Researcher: The binder covers a mostly helical surface toward the C-terminal end of a SKP1-like protein from Pentapetalae, where nonpolar side chains lie among charged and polar ones.

The target is: MSSSTMLTLMSKDKEVFTIEQSLAIQSVTIKALVDDDCASSVIPLPNVDAKTLTLVIEFLKKHALFTAAKDEYTKLTQLENKEEVEDSENGEKKRAREEEKKKLDLLDNDVKSVCKDLNNETLLEVIQAANYLNIRALLDVTCQQVADSMKGKTPEEIRKMFKIKNDFTPEEEEAVRKENPWVHE

The starting 64-residue minibinder is: KLSRRTVAKILLKFAKDQGYEPDDEFEVDNVEDFSDEQVERAFDEIEERMNDKLIKHLIDFFFS

In silico complex, binder last:
Amino acid sequence: MSSSTMLTLMSKDKEVFTIEQSLAIQSVTIKALVDDDCASSVIPLPNVDAKTLTLVIEFLKKHALFTAAKDEYTKLTQLENKEEVEDSENGEKKRAREEEKKKLDLLDNDVKSVCKDLNNETLLEVIQAANYLNIRALLDVTCQQVADSMKGKTPEEIRKMFKIKNDFTPEEEEAVRKENPWVHE
Amino acid sequence: KLSRRTVAKILLKFAKDQGYEPDDEFEVDNVEDFSDEQVERAFDEIEERMNDKLIKHLIDFFFS
């Protein structure tokens, strides 16, 4: 009926969120509920707390804007193909493409910034929610942020970041040493 | 607790950031479609290419 259909989500800690259906179906899990006519009442998300759901919804809003800008930039690039553009129109179309590229770059930064400054505990909670809700774009961004956080660090620095204890048995540590001669250094 | 495929995605992205190019079979964009055996072979590949003990610690941490 209307593209402005609203869905109601409820977090694990019982906070209620309203989101446009067009934004929520970026989640394959929610899309499946909508397609099965199971989204007309409150959709409980028992594994996602309100703090995490706030971040997810912010991401979905920014990612939708990014996707729209990417589609528009693609259209402008296709129109630039070297035929059928008057000389006076080349400058105007080139300027429009460049402005859309700038918008796309800003939106890309906005999308990536949603989770950029999260502590590791919160970041992992967002990743768990993205997996539960099957939001591939959010998984890609957040998994890359975890990988980036480890870049340039020593193994001990990485263990410290995640508070990882060495809980291998002596036998397991001996097996690792035999298989990894770099340990002798 | 993350899924095994999500852990594989994180570790494959980390490996690529370090300059290792995994086999085409382990393309990070396809991780959601990996079989359980592909996931385990991806872990083995990463462990061989990188700090084996650290990788085992990360797998245990993220998976638990």

Modeller: All structures and outcomes here are computed predictions, so real binding may differ. Residues we number above 100 belong to the target, and the rest to the binder. Each candidate is made from the baseline, the best design so far, and compared with it.

Researcher: The binder's loop residue N51 rests on target P155 and W182, and F61 in helix 4 on L124, F162 and I164. Is the candidate with N51→M and F61→M a stronger binder?

Modeller: No, it is predicted to be far weaker, so the baseline stays. It cannot be placed on the target with confidence. Losing the aromatic ring from a nonpolar patch may be costly, but neither replacement is isolated.

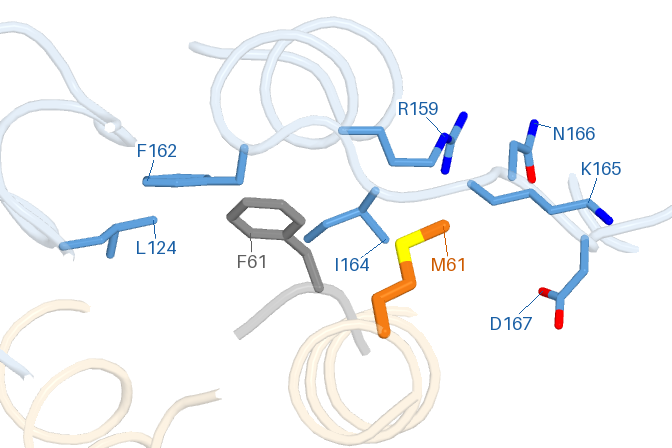
F61→M near target L124, F162 and I164, with the old side chain gray, the new one orange and target residues blue. These views use one predicted model apiece and draw its polar contacts as dashes; some don't hold up in repeat predictions, and the text doesn't count them.

Researcher: I10 in helix 1 lies against target C143 and V146. What's the verdict on I10→M?

Modeller: Unfavourable, with weaker predicted binding, so it is dropped. M10 touches the same pair, and binder S3 gains a hydrogen bond to N131. The contacts don't explain the decline, though the stiffer, branched isoleucine may fit better.

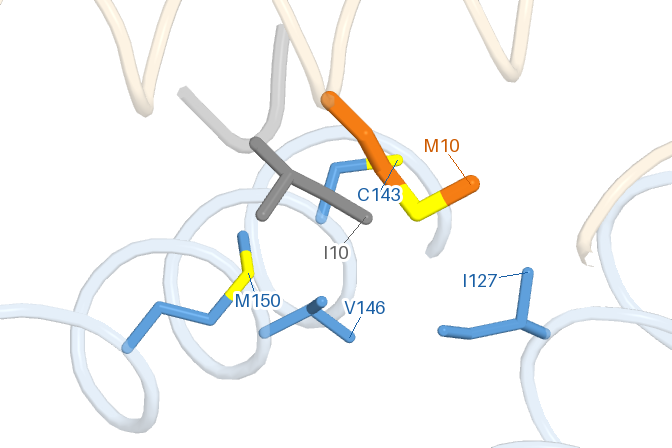
I10→M near target C143 and V146.

Researcher: K13 in helix 1 touches target D140, C143 and Q144, while L54 in helix 4 touches P155 and I158. Are K13→F and L54→V bad news?

Modeller: Yes, modelled binding is far weaker, and neither is kept. F13 retains the lysine's partners, but V54 trades I158 for N180 and W182. The binder shifts, and H57, L58 and F61 each lose contact with a nonpolar partner, suggesting that helix 4 is less well seated.

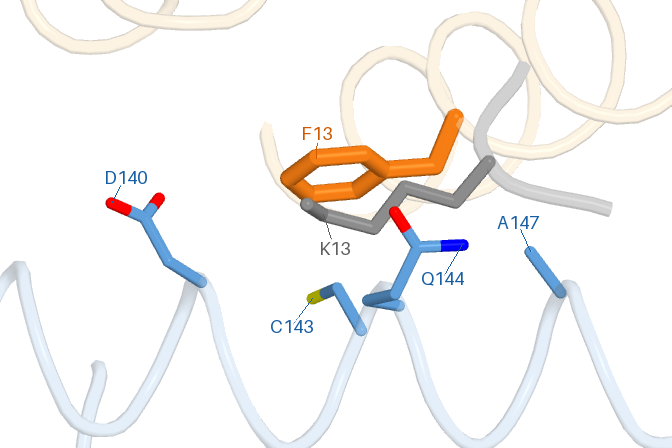
K13→F near target D140, C143 and Q144.

Researcher: Loop residue L2 sits on target I127 and Q128. Assess whether L2→F damages binding when paired with K13→S, which replaces that same lysine.

Modeller: It does; predicted binding suffers and the baseline stands. F2 keeps both partners. S13 hydrogen-bonds to Q144 but gives up the lysine's packing, and binder F62 leaves L124. Less buried surface is a plausible cause.

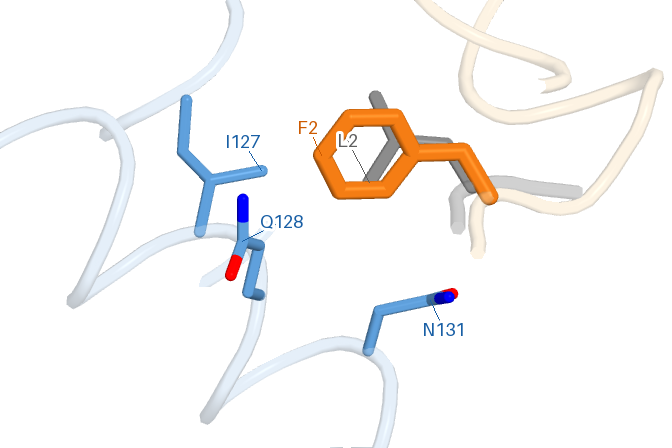
L2→F near target I127 and Q128, with the old binder overlaid on the new pose.

Researcher: K9 in helix 1 forms a salt bridge with target D140 and touches C143. K53 in helix 4 bridges to E173 and touches F168. Is it true, as my colleague thinks, that K9→Y with K53→T binds more poorly?

Modeller: No, predicted binding is comparable, so the baseline stays. Y9 hydrogen-bonds to D140 and still touches C143. T53 hydrogen-bonds to R159 and meets F168, E173 and V176. These contacts, with gains elsewhere, may offset the lost salt bridges.

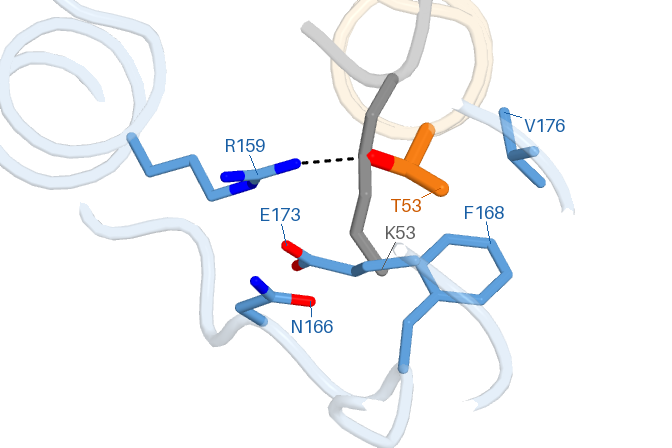
K53→T near target R159, F168, E173 and V176.

Researcher: E32 in helix 2 sits near the similarly charged target D140, and N51 still rests on P155 and W182. Will E32→I with N51→R let the binder engage more strongly?

Modeller: No, less strongly in the prediction, so both are dropped. I32 only grazes N134, R136 and L139, and R51 finds no lasting partner. The binder shifts and loses contacts, including H57's hydrogen bond to R159, which may outweigh any relief of repulsion.

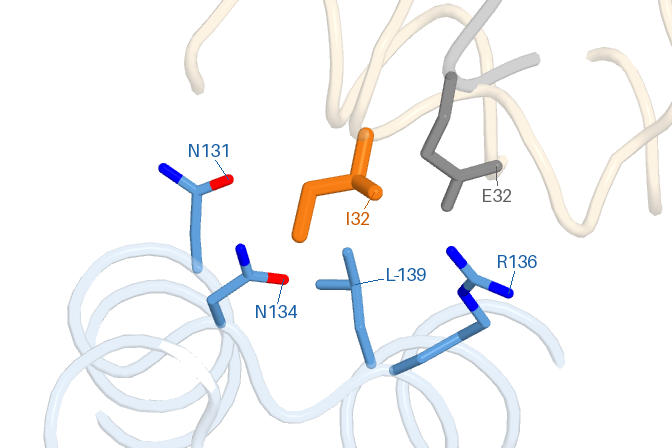
E32→I near target N134, R136 and L139.

Researcher: Again E32 is beside target D140, and K53 meets F168 and E173. Is the candidate with E32→M and K53→R stronger than the baseline?

Modeller: Yes, it is predicted to be stronger and becomes the baseline. M32 settles against L139, while R53 keeps F168 and forms a salt bridge with D167. Binder S3 and H57 gain hydrogen bonds to N131 and D167, respectively. Methionine may remove repulsion while reaching L139 better than isoleucine, but either replacement could be responsible.

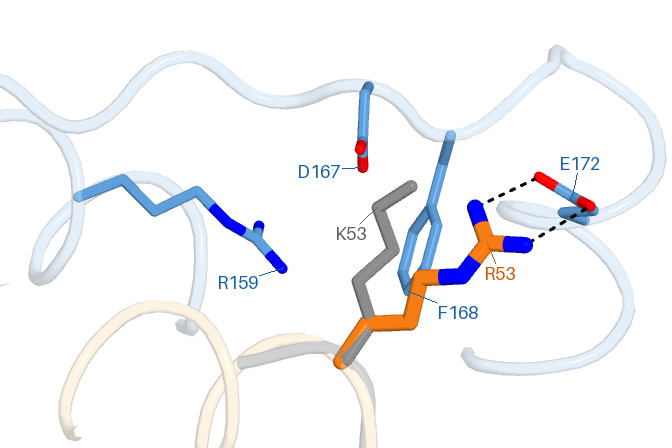
K53→R near target D167 and F168, with the old binder overlaid on the new pose.

Researcher: In helix 1, T6 hydrogen-bonds to target N131. K13 now adds a D140 salt bridge and a Q144 hydrogen bond to its packing. What's the verdict on T6→V with K13→L?

Modeller: Favourable: modelled binding improves, and both are carried forward. V6 rests against N131, and L13 against C143 and Q144. Binder D29 loses its closeness to the like-charged D140, and its backbone hydrogen-bonds to R136. Compact nonpolar packing may more than repay the lost polar links, including those from S3 to N131 and D33 to R136.

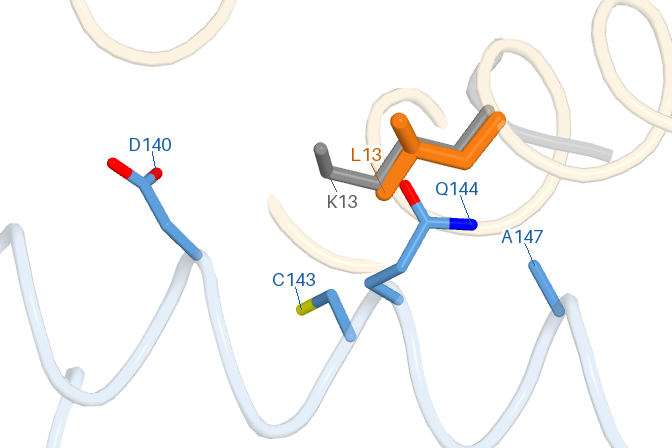
K13→L near target D140, C143 and Q144.

Researcher: Q18 in helix 1 brushes target K151 and G152, and L58 in helix 4 nestles against M150, I158 and F162. Is Q18→G with L58→M bad news?

Modeller: Yes, expected binding weakens, and neither is kept. G18 has no stable contact, M58 loses F162, and binder F14, D17 and F61 also lose packing. Glycine may loosen the helix, or methionine may fit the patch less well.

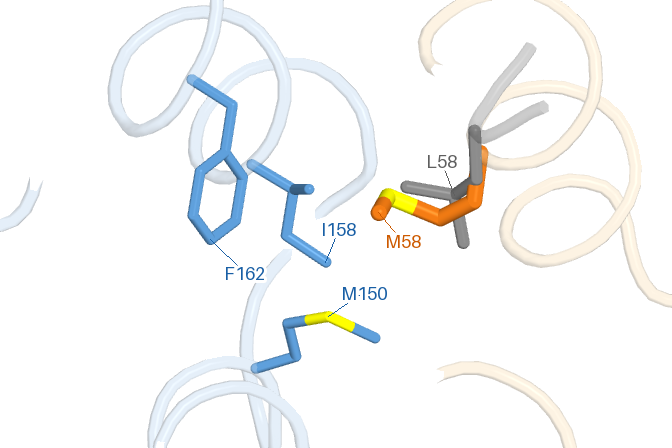
L58→M near target M150, I158 and F162, with the old binder overlaid on the new pose.

Researcher: E48 in helix 3 makes no lasting contact with the target. Assess whether E48→R damages binding.

Modeller: It doesn't; predicted binding is stable, and the baseline keeps E48. The arginine also finds no regular partner, which probably explains why reversing the charge matters little.

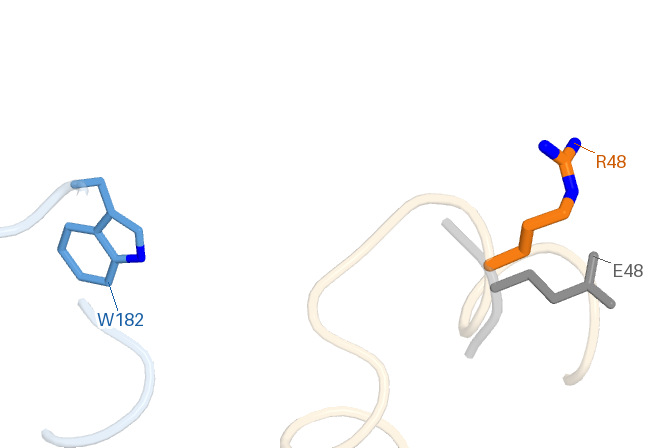
E48→R, shown with target W182.

Researcher: Q18 still just brushes target K151 and G152. My colleague thinks Q18→E alone binds more poorly. Is that true?

Modeller: No, it is predicted to bind more strongly and becomes the baseline. E18 hydrogen-bonds to the backbone of G152. Binder D17 gains a bond to the D148 backbone and K9 reaches L139, although F62 loses F162. A carboxylate is a good acceptor for a backbone NH, so it may anchor helix 1 to this target loop.

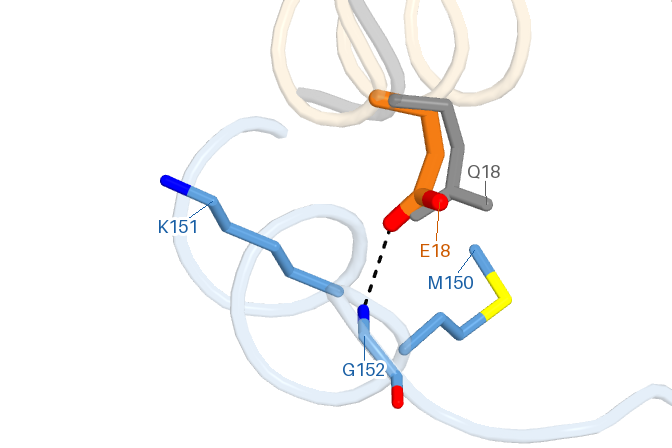
Q18→E near target M150, K151 and G152.

Researcher: N51 now hydrogen-bonds to the backbone of target H184 and touches E185, which D52 in helix 4 grazes. Will N51→D with D52→S strengthen engagement?

Modeller: No, computed binding is about as strong, and the baseline stays. D51 lies against P155 and W182 instead, and S52 has no consistent partner. One set of contacts may simply substitute for another.

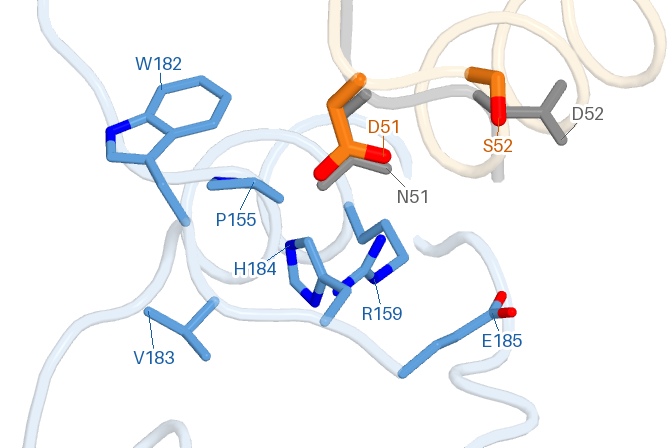
N51→D and D52→S near target P155, W182, H184 and E185.

Researcher: Is N51→D alone, replacing that same asparagine beside target H184 and E185, a stronger binder?

Modeller: No, it is predicted to be equivalent and is not adopted. D51 touches only P155, suggesting that the bond to H184 is dispensable.

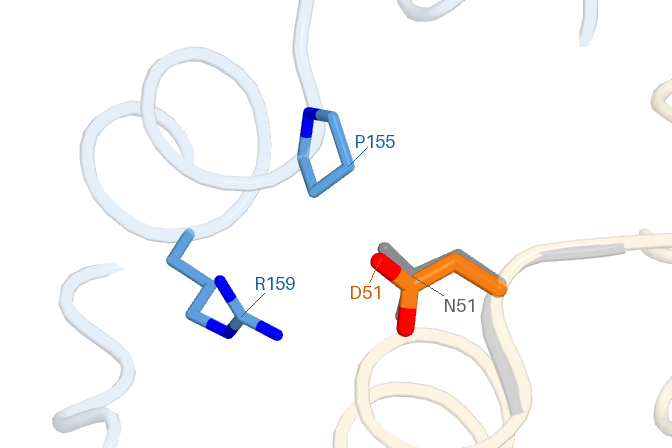
N51→D near target P155 and R159, with the old binder overlaid on the new pose.

Researcher: K1 in the opening loop skims target Q128, and F62 in helix 4 presses on L124 and V146. What's the verdict on K1→T with F62→M?

Modeller: Unfavourable, with far weaker predicted binding, so both are dropped. T1 still skims Q128, but M62 holds no steady contact, and binder F14 and D17 lose interactions. Despite some gains elsewhere, losing the ring seems the likelier cause, though it is not isolated.

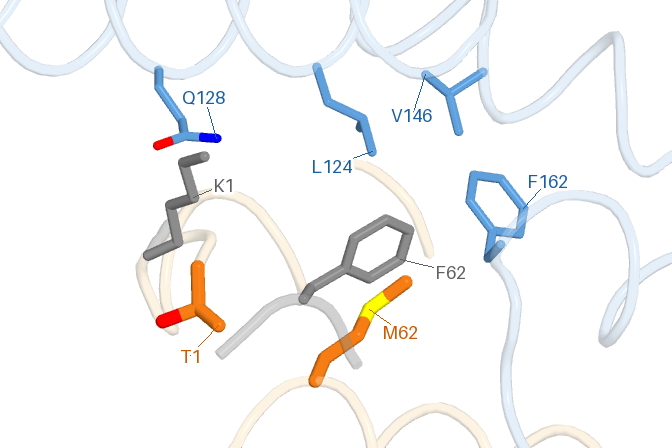
F62→M and K1→T near target L124, Q128, V146 and F162.

Researcher: L13 lies on target C143 and Q144, while loop residue E27 has no regular target partner. Is L13→N with E27→S bad news?

Modeller: Yes, modelled binding weakens, and the baseline stands. N13 keeps Q144 but loses C143, and S27 remains unengaged. Binder L2 loses I127, while F62 regains F162. As with serine, a small polar residue at 13 may cover this surface poorly.

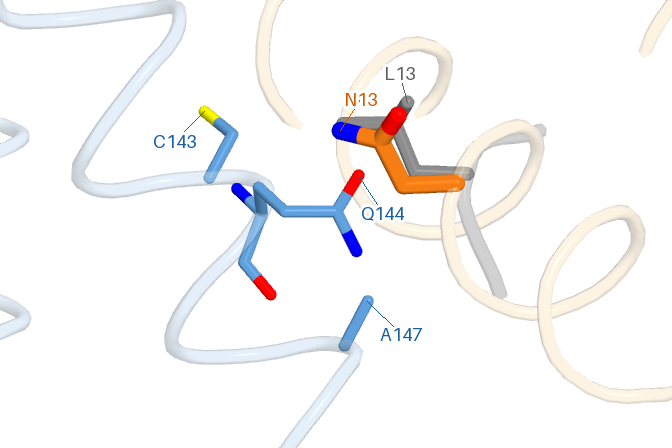
L13→N near target C143, Q144 and A147.

Researcher: Which design is best overall?

Modeller: The one carrying T6→V, K13→L, Q18→E, E32→M and K53→R. It is predicted to bind far better than the start, with a confidently modelled interface.

Its sequence is: KLSRRVVAKILLLFAKDEGYEPDDEFEVDNVMDFSDEQVERAFDEIEERMNDRLIKHLIDFFFS

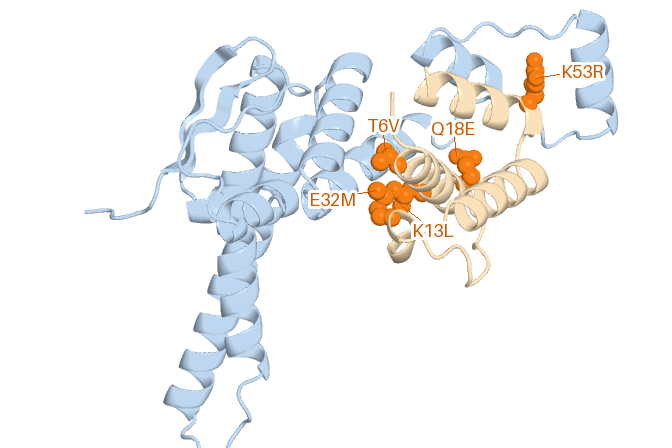
The final complex, with the target pale blue, the binder pale orange and side chains that differ from the start as orange spheres.

Researcher: What does this target want from a binder?

Modeller: The predictions favour nonpolar faces on binder helices 1 and 4. V6, I10, L13 and F14 follow the target from N131 past C143 to M150, with M32 alongside on L139. L54, L58, F61 and F62 cover the patch around L124, I158 and F162. At the edges, the favoured design has an acceptor at 18 for the G152 backbone, K9 paired with D140, H57 bonded to R159 and D167, and a long basic side chain at 53 against F168. Position 48 tolerates arginine, and 51 aspartate.

They argue against methionine at 10. More tentatively, because these replacements come in pairs, they disfavour losing the rings at 61 and 62, replacing the leucines at 54 and 58, keeping an acid at 32 beside D140, and putting an aromatic or small polar side chain at 13.